The target is a DUF1543 domain-containing protein from Pseudomonadota.

Target sequence: MPKLHMFYLGGNAGRSNIEVHDIQFAVCDNYREAVPALKAAWFGDADKIHIDGWQIVEWADGYDIAVSETPKTKMPSEHAPRLYFANVGGYRAGQLAEAHAFGLFAAATPAEAKQKALQTLLTDSYVQQHKDNLKDVDNLLALDRIGNFHIRLTPNPHGKPAEIGFQGYLPI

Starting minibinder sequence: NEMTVDEVMRLYRAAARRYPGERELQRHLRRNIAFLKRIPRTPELARMMREIFEATMREYRRRQ

Co-folded model of the target and the binder:
């Protein structure tokens, strides 16, 4: 059965001196099925892309996560949670490069998702010492549908994220 | 036919010894060995990592 995958990609872009990275989502039974979509979404050099890892997304933030090809039926309530991907950036004192972290959150609104991300990601003390808003959500993405698959959330407050499926280096 | 995790790790390590000057291949081999060491040892892990190894080695030989 296909499952939602979160892929961590790396590669180069042009004359870049620093490797570039991205997070992309696909619904698949195995990583090979996702490769065409990952290549199509890749913003860097086409011959410089590799998969650095993936995680099968079966649980996040108190909810089990499933996929279905069938659009459904009843309109969800305005309070029903949606799955969000959030990327947070922030600065540590004396560091040139912005620190980044990302995660998955269940929330009824974008504002709730943003607050969860800011409360959960980059919580080390020196990032938080800058009260002039040096930590912020760089990107927030609602994950309602991937291709022909709809994302379904079911409460499960005692679950936990699946193990990392791969973490290495796989040129594609 | 089916290889254990230990057998697959030996494939990765043997390739790492054989091709010491190949920078990108070394990156592939070293990072995937590190992953194999961290994850619970299952037949599924062995199968997946063997397939990844074989695909990578095929591509490197093709470039030769």
């Amino acid at each position: 059965m296909p499952k939602l995958h979160m892929f961590y990609l790396g590669g180069n872009a042009g004359r870049s001196n620093i490797e570039v990275h991205d997070i992309q989502f696909a619904v698949c039974d195995n990583y090979r099925e996702a490769v065409p979509a990952l290549k199509a979404a890749w913003f860097g050099d086409a011959d410089k892309i590799h998969i650095d890892g993936w995680q099968i997304v079966e649980w996040a933030d108190g909810y089990d996560i499933a996929v279905s090809e069938t659009p459904k039926t009843k309109m969800p309530s305005e309070h029903a949670p949606r799955l969000y991907f959030a990327n947070v950036g922030g600065y540590r004192a004396g560091q040139l490069a912005e620190a980044h972290a990302f995660g998955l959150f269940a929330a009824a609104t974008p504002a709730e998702a943003k607050q969860k991300a800011l409360q959960t990601l980059l919580t080390d003390s020196y990032v938080q010492q800058h009260k002039d808003n040096l930590k912020d959500v760089d990107n927030l993405l609602a994950l309602d549908r991937i291709g022909n698959f709809h994302i379904r959330l079911t409460p499960n407050p005692h679950g936990k994220p699946a193990e990392i499926g791969f973490q290495g280096y796989l040129p594609i | 036919n089916e290889m254990t995790v230990d057998e697959v790790m030996r494939l990765y390590r043997a390739a790492a010894r054989r091709y010491p000057g190949e920078r990108e291949l070394q990156r592939h081999l070293r990072r995937n060995i590190a992953f194999l060491k961290r994850i619970p040892r299952t037949p599924e892990l062995a199968r997946m990592m063997r397939e990844i190894f074989e695909a990578t080695m095929r591509e490197y030989r093709r470039r030769q």

All structures and binding effects described here are computed predictions rather than measurements.

Trial 1 makes the replacement p.Phe35Asn in helix 2 of the binder, and predicted binding is weaker. Phe35 rests against the target's Phe166 and Gln167, whereas the asparagine variant cannot be placed on the target with confidence. A small, polar amide probably cannot supply the broad nonpolar surface of the ring. The starting design is kept.

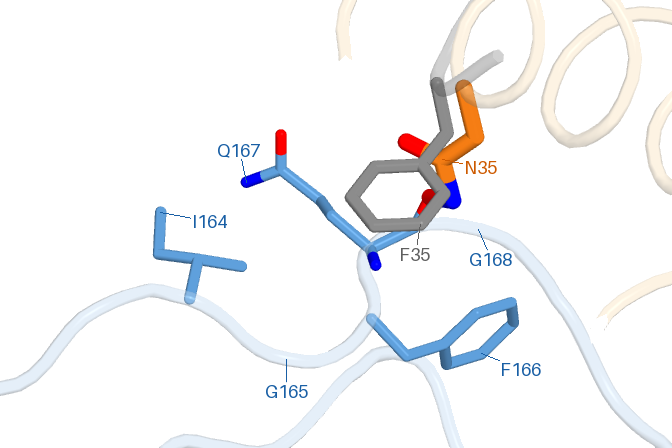
The p.Phe35Asn replacement, with the old side chain in gray, the new one in orange and target residues Ile164 to Gly168 in blue. Dashes in these pictures mark polar contacts in a single prediction; some don't hold up in repeat predictions, and the text doesn't count them.

In trial 2, p.Met48Asn in helix 3 is expected to reduce affinity. The binder's methionine lies against two aromatic target residues, Trp54 and Phe166, and with asparagine no reliable binding arrangement emerges. A flexible, hydrophobic side chain plausibly suits these rings better than a shorter one that prefers water or hydrogen-bond partners. Met48 stays.

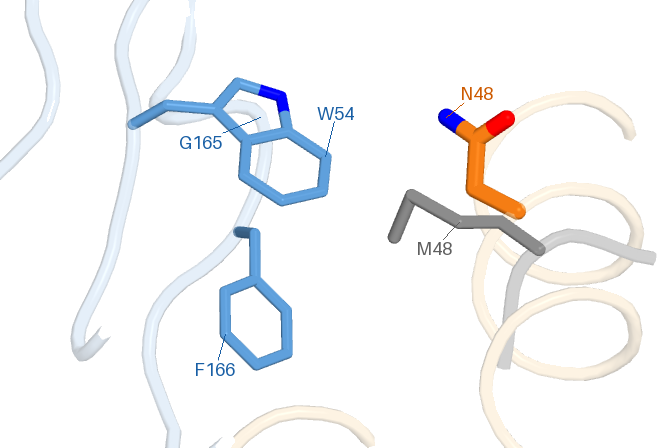
The p.Met48Asn replacement beside target residues Trp54, Gly165 and Phe166.

Trial 3 introduces p.Glu59Asp in helix 3, which is predicted to improve binding greatly. Glutamate has no lasting contact with the target, but aspartate, with the same charge and one less methylene group, sits against the target's Pro171. Elsewhere, the binder's Glu51 gains a hydrogen bond to target Tyr31, and its Arg63 gains one to the backbone of target Asp47, while coming near the like-charged target Lys48. In helix 2, Glu24 loses its hydrogen bond and packing with target Tyr169, and Arg27 loses its salt bridge with target Glu19. Such scattered changes suggest that the shorter side chain lets the binder settle differently, with gains along helix 3 outweighing the losses. Asp59 is carried forward.

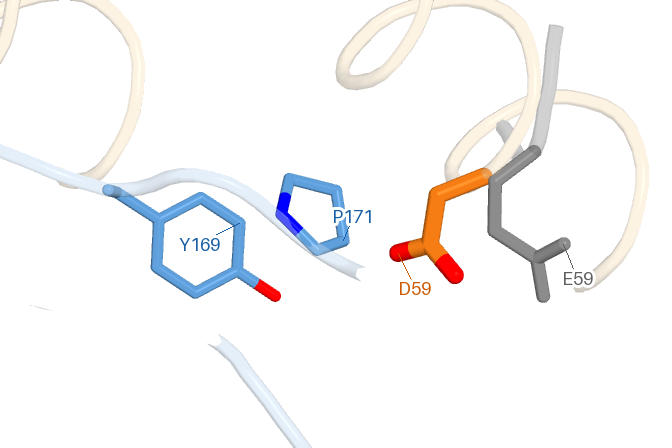
The p.Glu59Asp replacement near target Tyr169 and Pro171, with the old binder superimposed on the new pose.

With p.Arg62Trp in trial 4, predicted binding is much weaker than for the best design so far. Arg62, near the end of helix 3, only grazes the target's Asp47, and tryptophan finds no consistent partner. The hydrogen bond from binder Glu51 to target Tyr31 also disappears. The local contacts hardly explain so large an effect, which may be indirect. Arg62 is retained.

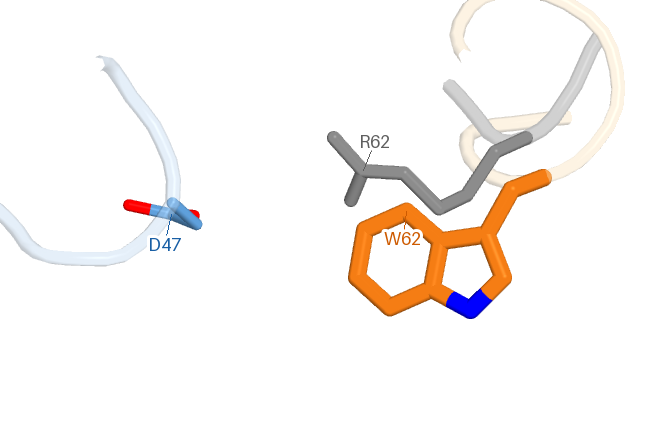
The p.Arg62Trp replacement and target residue Asp47.

Trial 5 tests p.Arg63Lys, one position further along helix 3, and it is predicted to impair binding. Arginine donates a hydrogen bond to the backbone of target Asp47, whereas lysine only brushes that residue. Both are positive, so the reach and hydrogen-bonding geometry of the guanidinium group seem to matter more than charge, even with target Lys48 nearby. The design keeps Arg63.

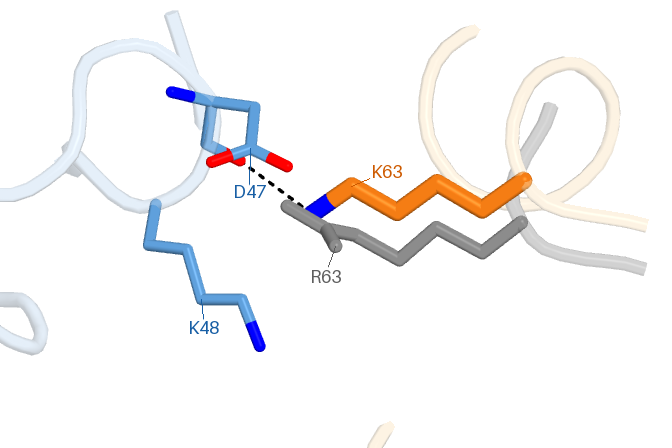
The p.Arg63Lys replacement with target residues Asp47 and Lys48.

The replacement in trial 6, p.Met48Trp, is expected to reduce affinity sharply. Methionine's fit against target Trp54 and Phe166 gives way to a complex that cannot be modelled confidently. Tryptophan is hydrophobic but also bulky and rigid. Taken with the asparagine result, this suggests that the site needs a suitable shape as well as nonpolar character. Met48 again stays.

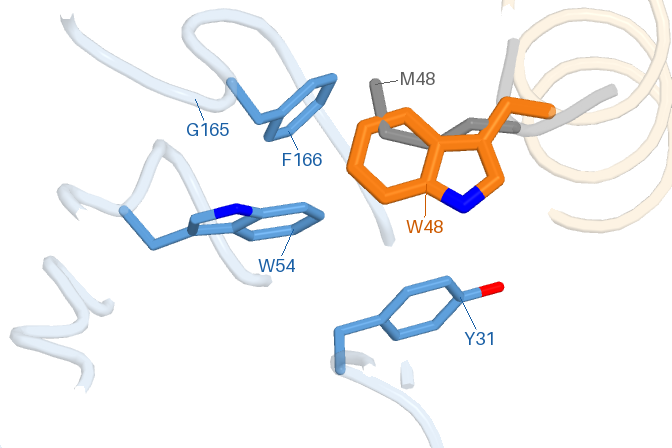
The p.Met48Trp replacement among target residues Tyr31, Trp54, Gly165 and Phe166.

Trial 7 makes p.Thr56Val in helix 3, and predicted binding is stronger. Threonine makes only glancing contact with target Tyr169 and Pro171, while valine nestles against Pro171. The two side chains are similar in size and branching, but valine has a methyl group in place of the hydroxyl, which probably suits the nonpolar proline ring. Val56 joins Asp59 in the best design so far.

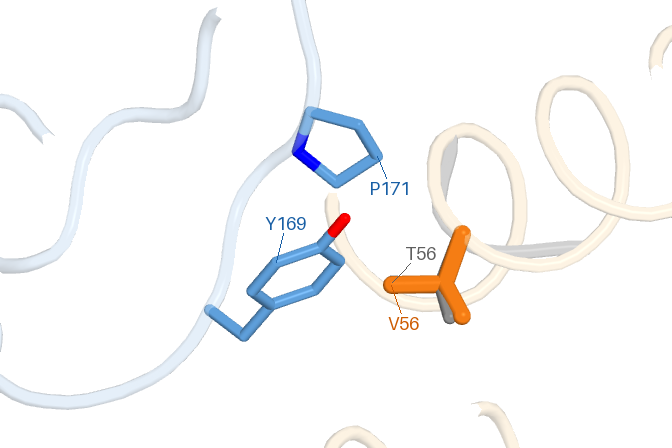
The p.Thr56Val replacement next to target Tyr169 and Pro171.

Trial 8 combines p.Met48Val + p.Glu51Val + p.Asp59Ile, all in helix 3, and is predicted to impair binding severely. Beforehand, Met48 meets target Trp54 and Phe166, Glu51 forms a hydrogen bond with target Tyr31 and a salt bridge with target Arg32, and Asp59 touches target Pro171. The variant has no dependable placement. Valine cannot reproduce glutamate's polar interactions, and three new beta-branched residues may destabilize the helix, but the effect cannot be assigned to any one replacement. None is kept.

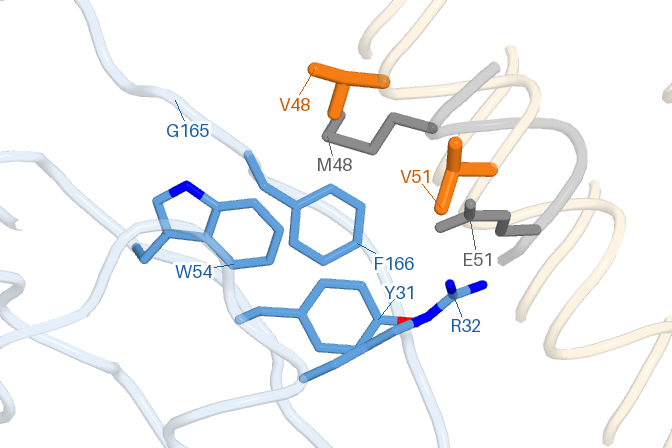
The p.Met48Val + p.Glu51Val replacements with target Tyr31, Arg32, Trp54 and Phe166.

In trial 9, p.Arg13Glu in helix 1 leaves predicted binding essentially unchanged. Neither side chain makes a persistent contact with the target, which is probably why even a charge reversal is tolerated. The replacement is not adopted.

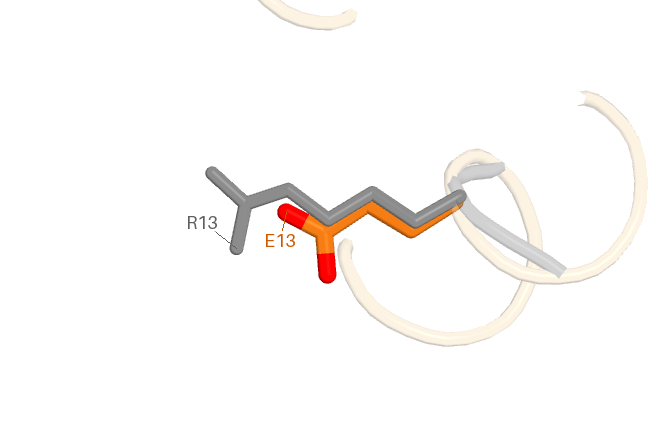
The p.Arg13Glu replacement, with no target residue close enough to draw.

Trial 10 brings together p.His28Met + p.Asn32Leu + p.Ile52Trp, and predicted binding is far weaker. In helix 2, His28 and Asn32 lie against target Tyr169, and Asn32 also hydrogen-bonds to its backbone. In helix 3, Ile52 contacts target Phe166 and Leu170. After the replacements, the binder's position on the target is uncertain. Leucine's side chain cannot make the hydrogen bond, and tryptophan may crowd the space that isoleucine fills, although this trial does not separate their effects. All three original residues remain.

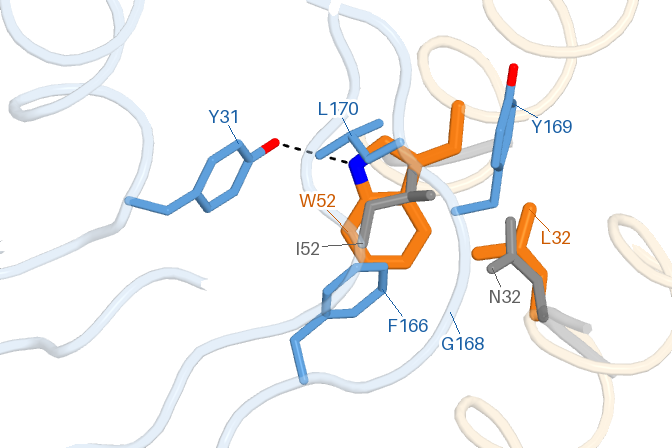
The p.Asn32Leu + p.Ile52Trp replacements near target Tyr31, Phe166, Tyr169 and Leu170.

Trial 11 repeats p.Phe35Asn, now in the design carrying Val56 and Asp59, and it is expected to reduce affinity greatly. This time the new contacts can be examined. Asn35 touches target Gln167 and hydrogen-bonds to its backbone, but the ring's contact with target Phe166 is gone. One helical turn away, the binder's Arg31 loses its salt bridge with target Asp52, along with its packing and backbone hydrogen bond at target Gly168. The new hydrogen bond apparently cannot make up for aromatic packing that may also hold neighboring contacts in place. Phe35 is kept.

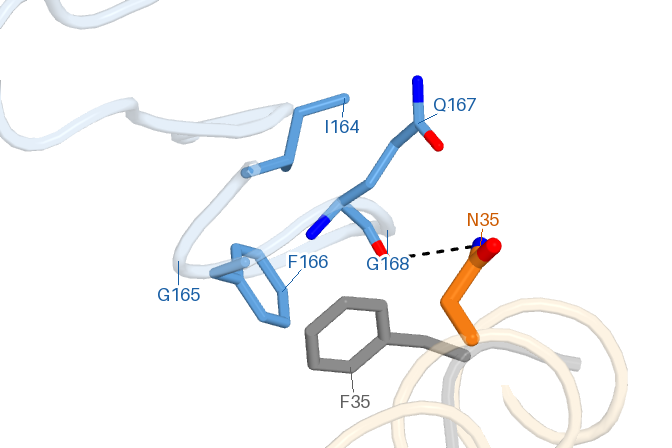
The p.Phe35Asn replacement alongside target residues Ile164 to Gly168.

In trial 12, p.Glu2Asp + p.Lys37Glu + p.Leu45Asn is expected to enhance affinity. These positions lie in the binder's N-terminal loop, helix 2 and helix 3, respectively. None engages the target steadily before or after, so the contacts do not explain the gain. An effect on the binder's own conformation or charge distribution is possible, and no single replacement can be credited. All three enter the best design so far.

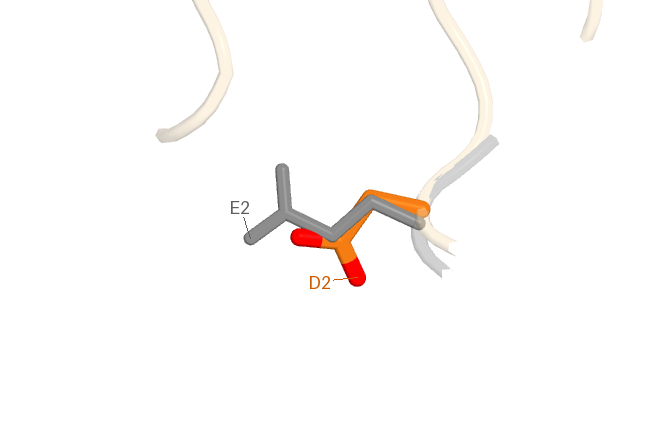
The p.Glu2Asp replacement, with no target residue within drawing distance.

Trial 13 tests p.Val56Ile, and predicted binding stays about the same. Isoleucine keeps valine's contact with target Pro171 and also reaches target Tyr169, while the binder's Asn32 picks up a contact with target Phe166. The site seems to have room for an extra carbon, but added contacts need not raise predicted affinity. Val56 remains.

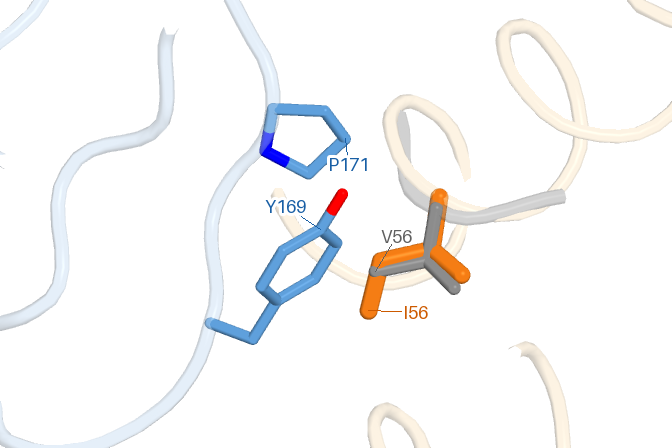
The p.Val56Ile replacement beside target Tyr169 and Pro171.

Trial 14 applies p.Phe35Ala + p.Met49Val + p.Asp59Tyr, which is predicted to impair binding heavily. In the best design so far, Phe35 covers target Gly165, Phe166 and Gln167, Met49 in helix 3 also meets target Phe166, and Asp59 rests on target Pro171. The variant yields no trustworthy model of the complex. Shortening two side chains around the same target ring probably removes hydrophobic packing, and tyrosine may be too large for position 59, but their separate contributions are unknown. The set is discarded.

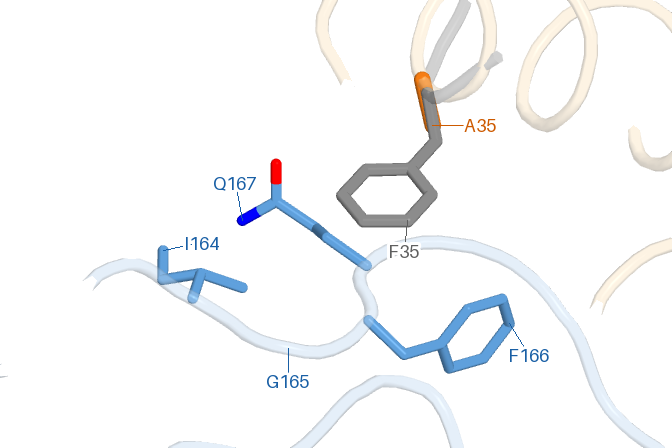
The p.Phe35Ala replacement near target Ile164 to Gln167, with the variant superimposed on the earlier design's pose.

With p.Phe35Tyr in trial 15, predicted binding is weaker. Tyrosine preserves the packing against target Phe166 and Gln167 and adds hydrogen bonds to the backbone of target Gly165 and Phe166, though it no longer packs against Gly165. The cost of stripping water from the hydroxyl may exceed what those bonds return. As with asparagine, a polar group appears to serve this site less well than a plain aromatic ring. Phe35 stays.

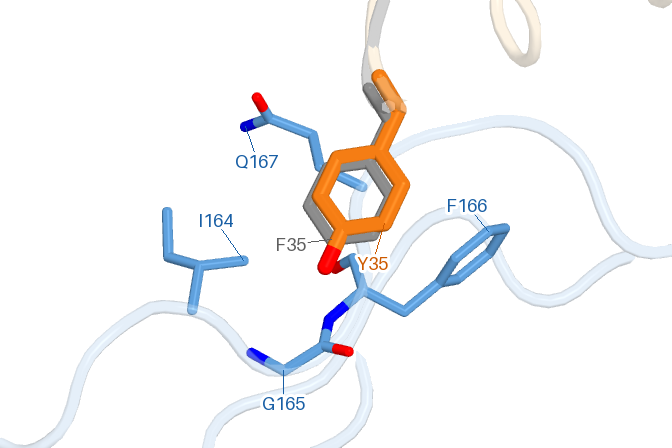
The p.Phe35Tyr replacement with target residues Ile164 to Gln167.

Trial 16 makes p.Asn32Asp in helix 2 and is expected to reduce affinity. Both residues lie against target Tyr169 and hydrogen-bond to its backbone, so the contacts alone do not account for the difference. One possibility is that a charged carboxylate is more costly to shield from water than a neutral amide. Asn32 is retained.

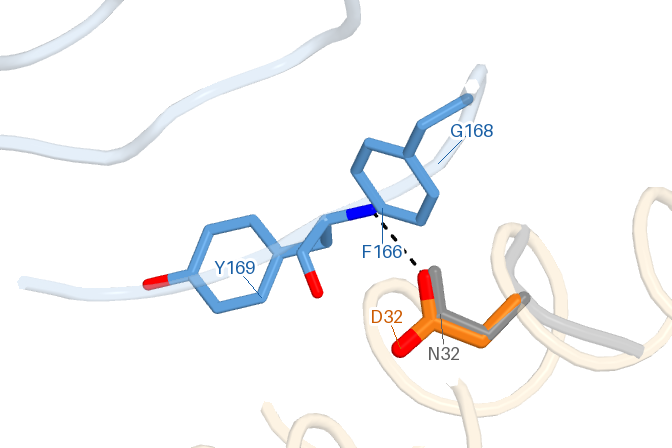
The p.Asn32Asp replacement near target Phe166, Gly168 and Tyr169.

The best design overall carries p.Glu2Asp + p.Lys37Glu + p.Leu45Asn + p.Thr56Val + p.Glu59Asp. Its predicted binding is much stronger than that of the starting design, and its interface is modelled with confidence.

Final sequence: NDMTVDEVMRLYRAAARRYPGERELQRHLRRNIAFLERIPRTPENARMMREIFEAVMRDYRRRQ

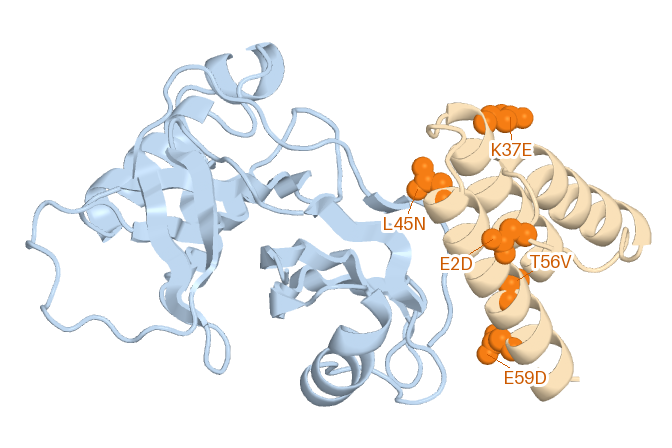
The whole final complex, with the target in pale blue, the binder in pale orange and the side chains that differ from the start as orange spheres.

For this target, the predictions favor a binder whose helices 2 and 3 pack around the target segment from Gly165 to Pro171. Binder position 35 does best with phenylalanine, which lies against target Phe166, and position 48 with a flexible, nonpolar methionine against target Trp54. Beside target Pro171, the preferred residues are valine or isoleucine at position 56 and the short aspartate at position 59. The binder's His28, Met49 and Ile52 complete the packing around target Tyr169, Phe166 and Leu170, although they are varied only in combinations.

Among the polar contacts, the predictions favor a neutral asparagine at binder position 32 for the backbone of target Tyr169, and arginine at position 63 for the backbone of target Asp47. The modelled interface also pairs binder Arg31 with target Asp52 and Gly168, binder Arg38 with target Gln167, and binder Glu51 with target Tyr31 and Arg32, though no trial isolates these. Outside the interface, the binder's Asp2, Glu37 and Asn45 are favored as a group.

The predictions argue against polar groups at position 35, even when they add hydrogen bonds, and against a small polar or bulky aromatic residue at position 48. They also disfavor aspartate at position 32, tryptophan at 62, lysine at 63, and each tested combination that replaces several interface residues at once.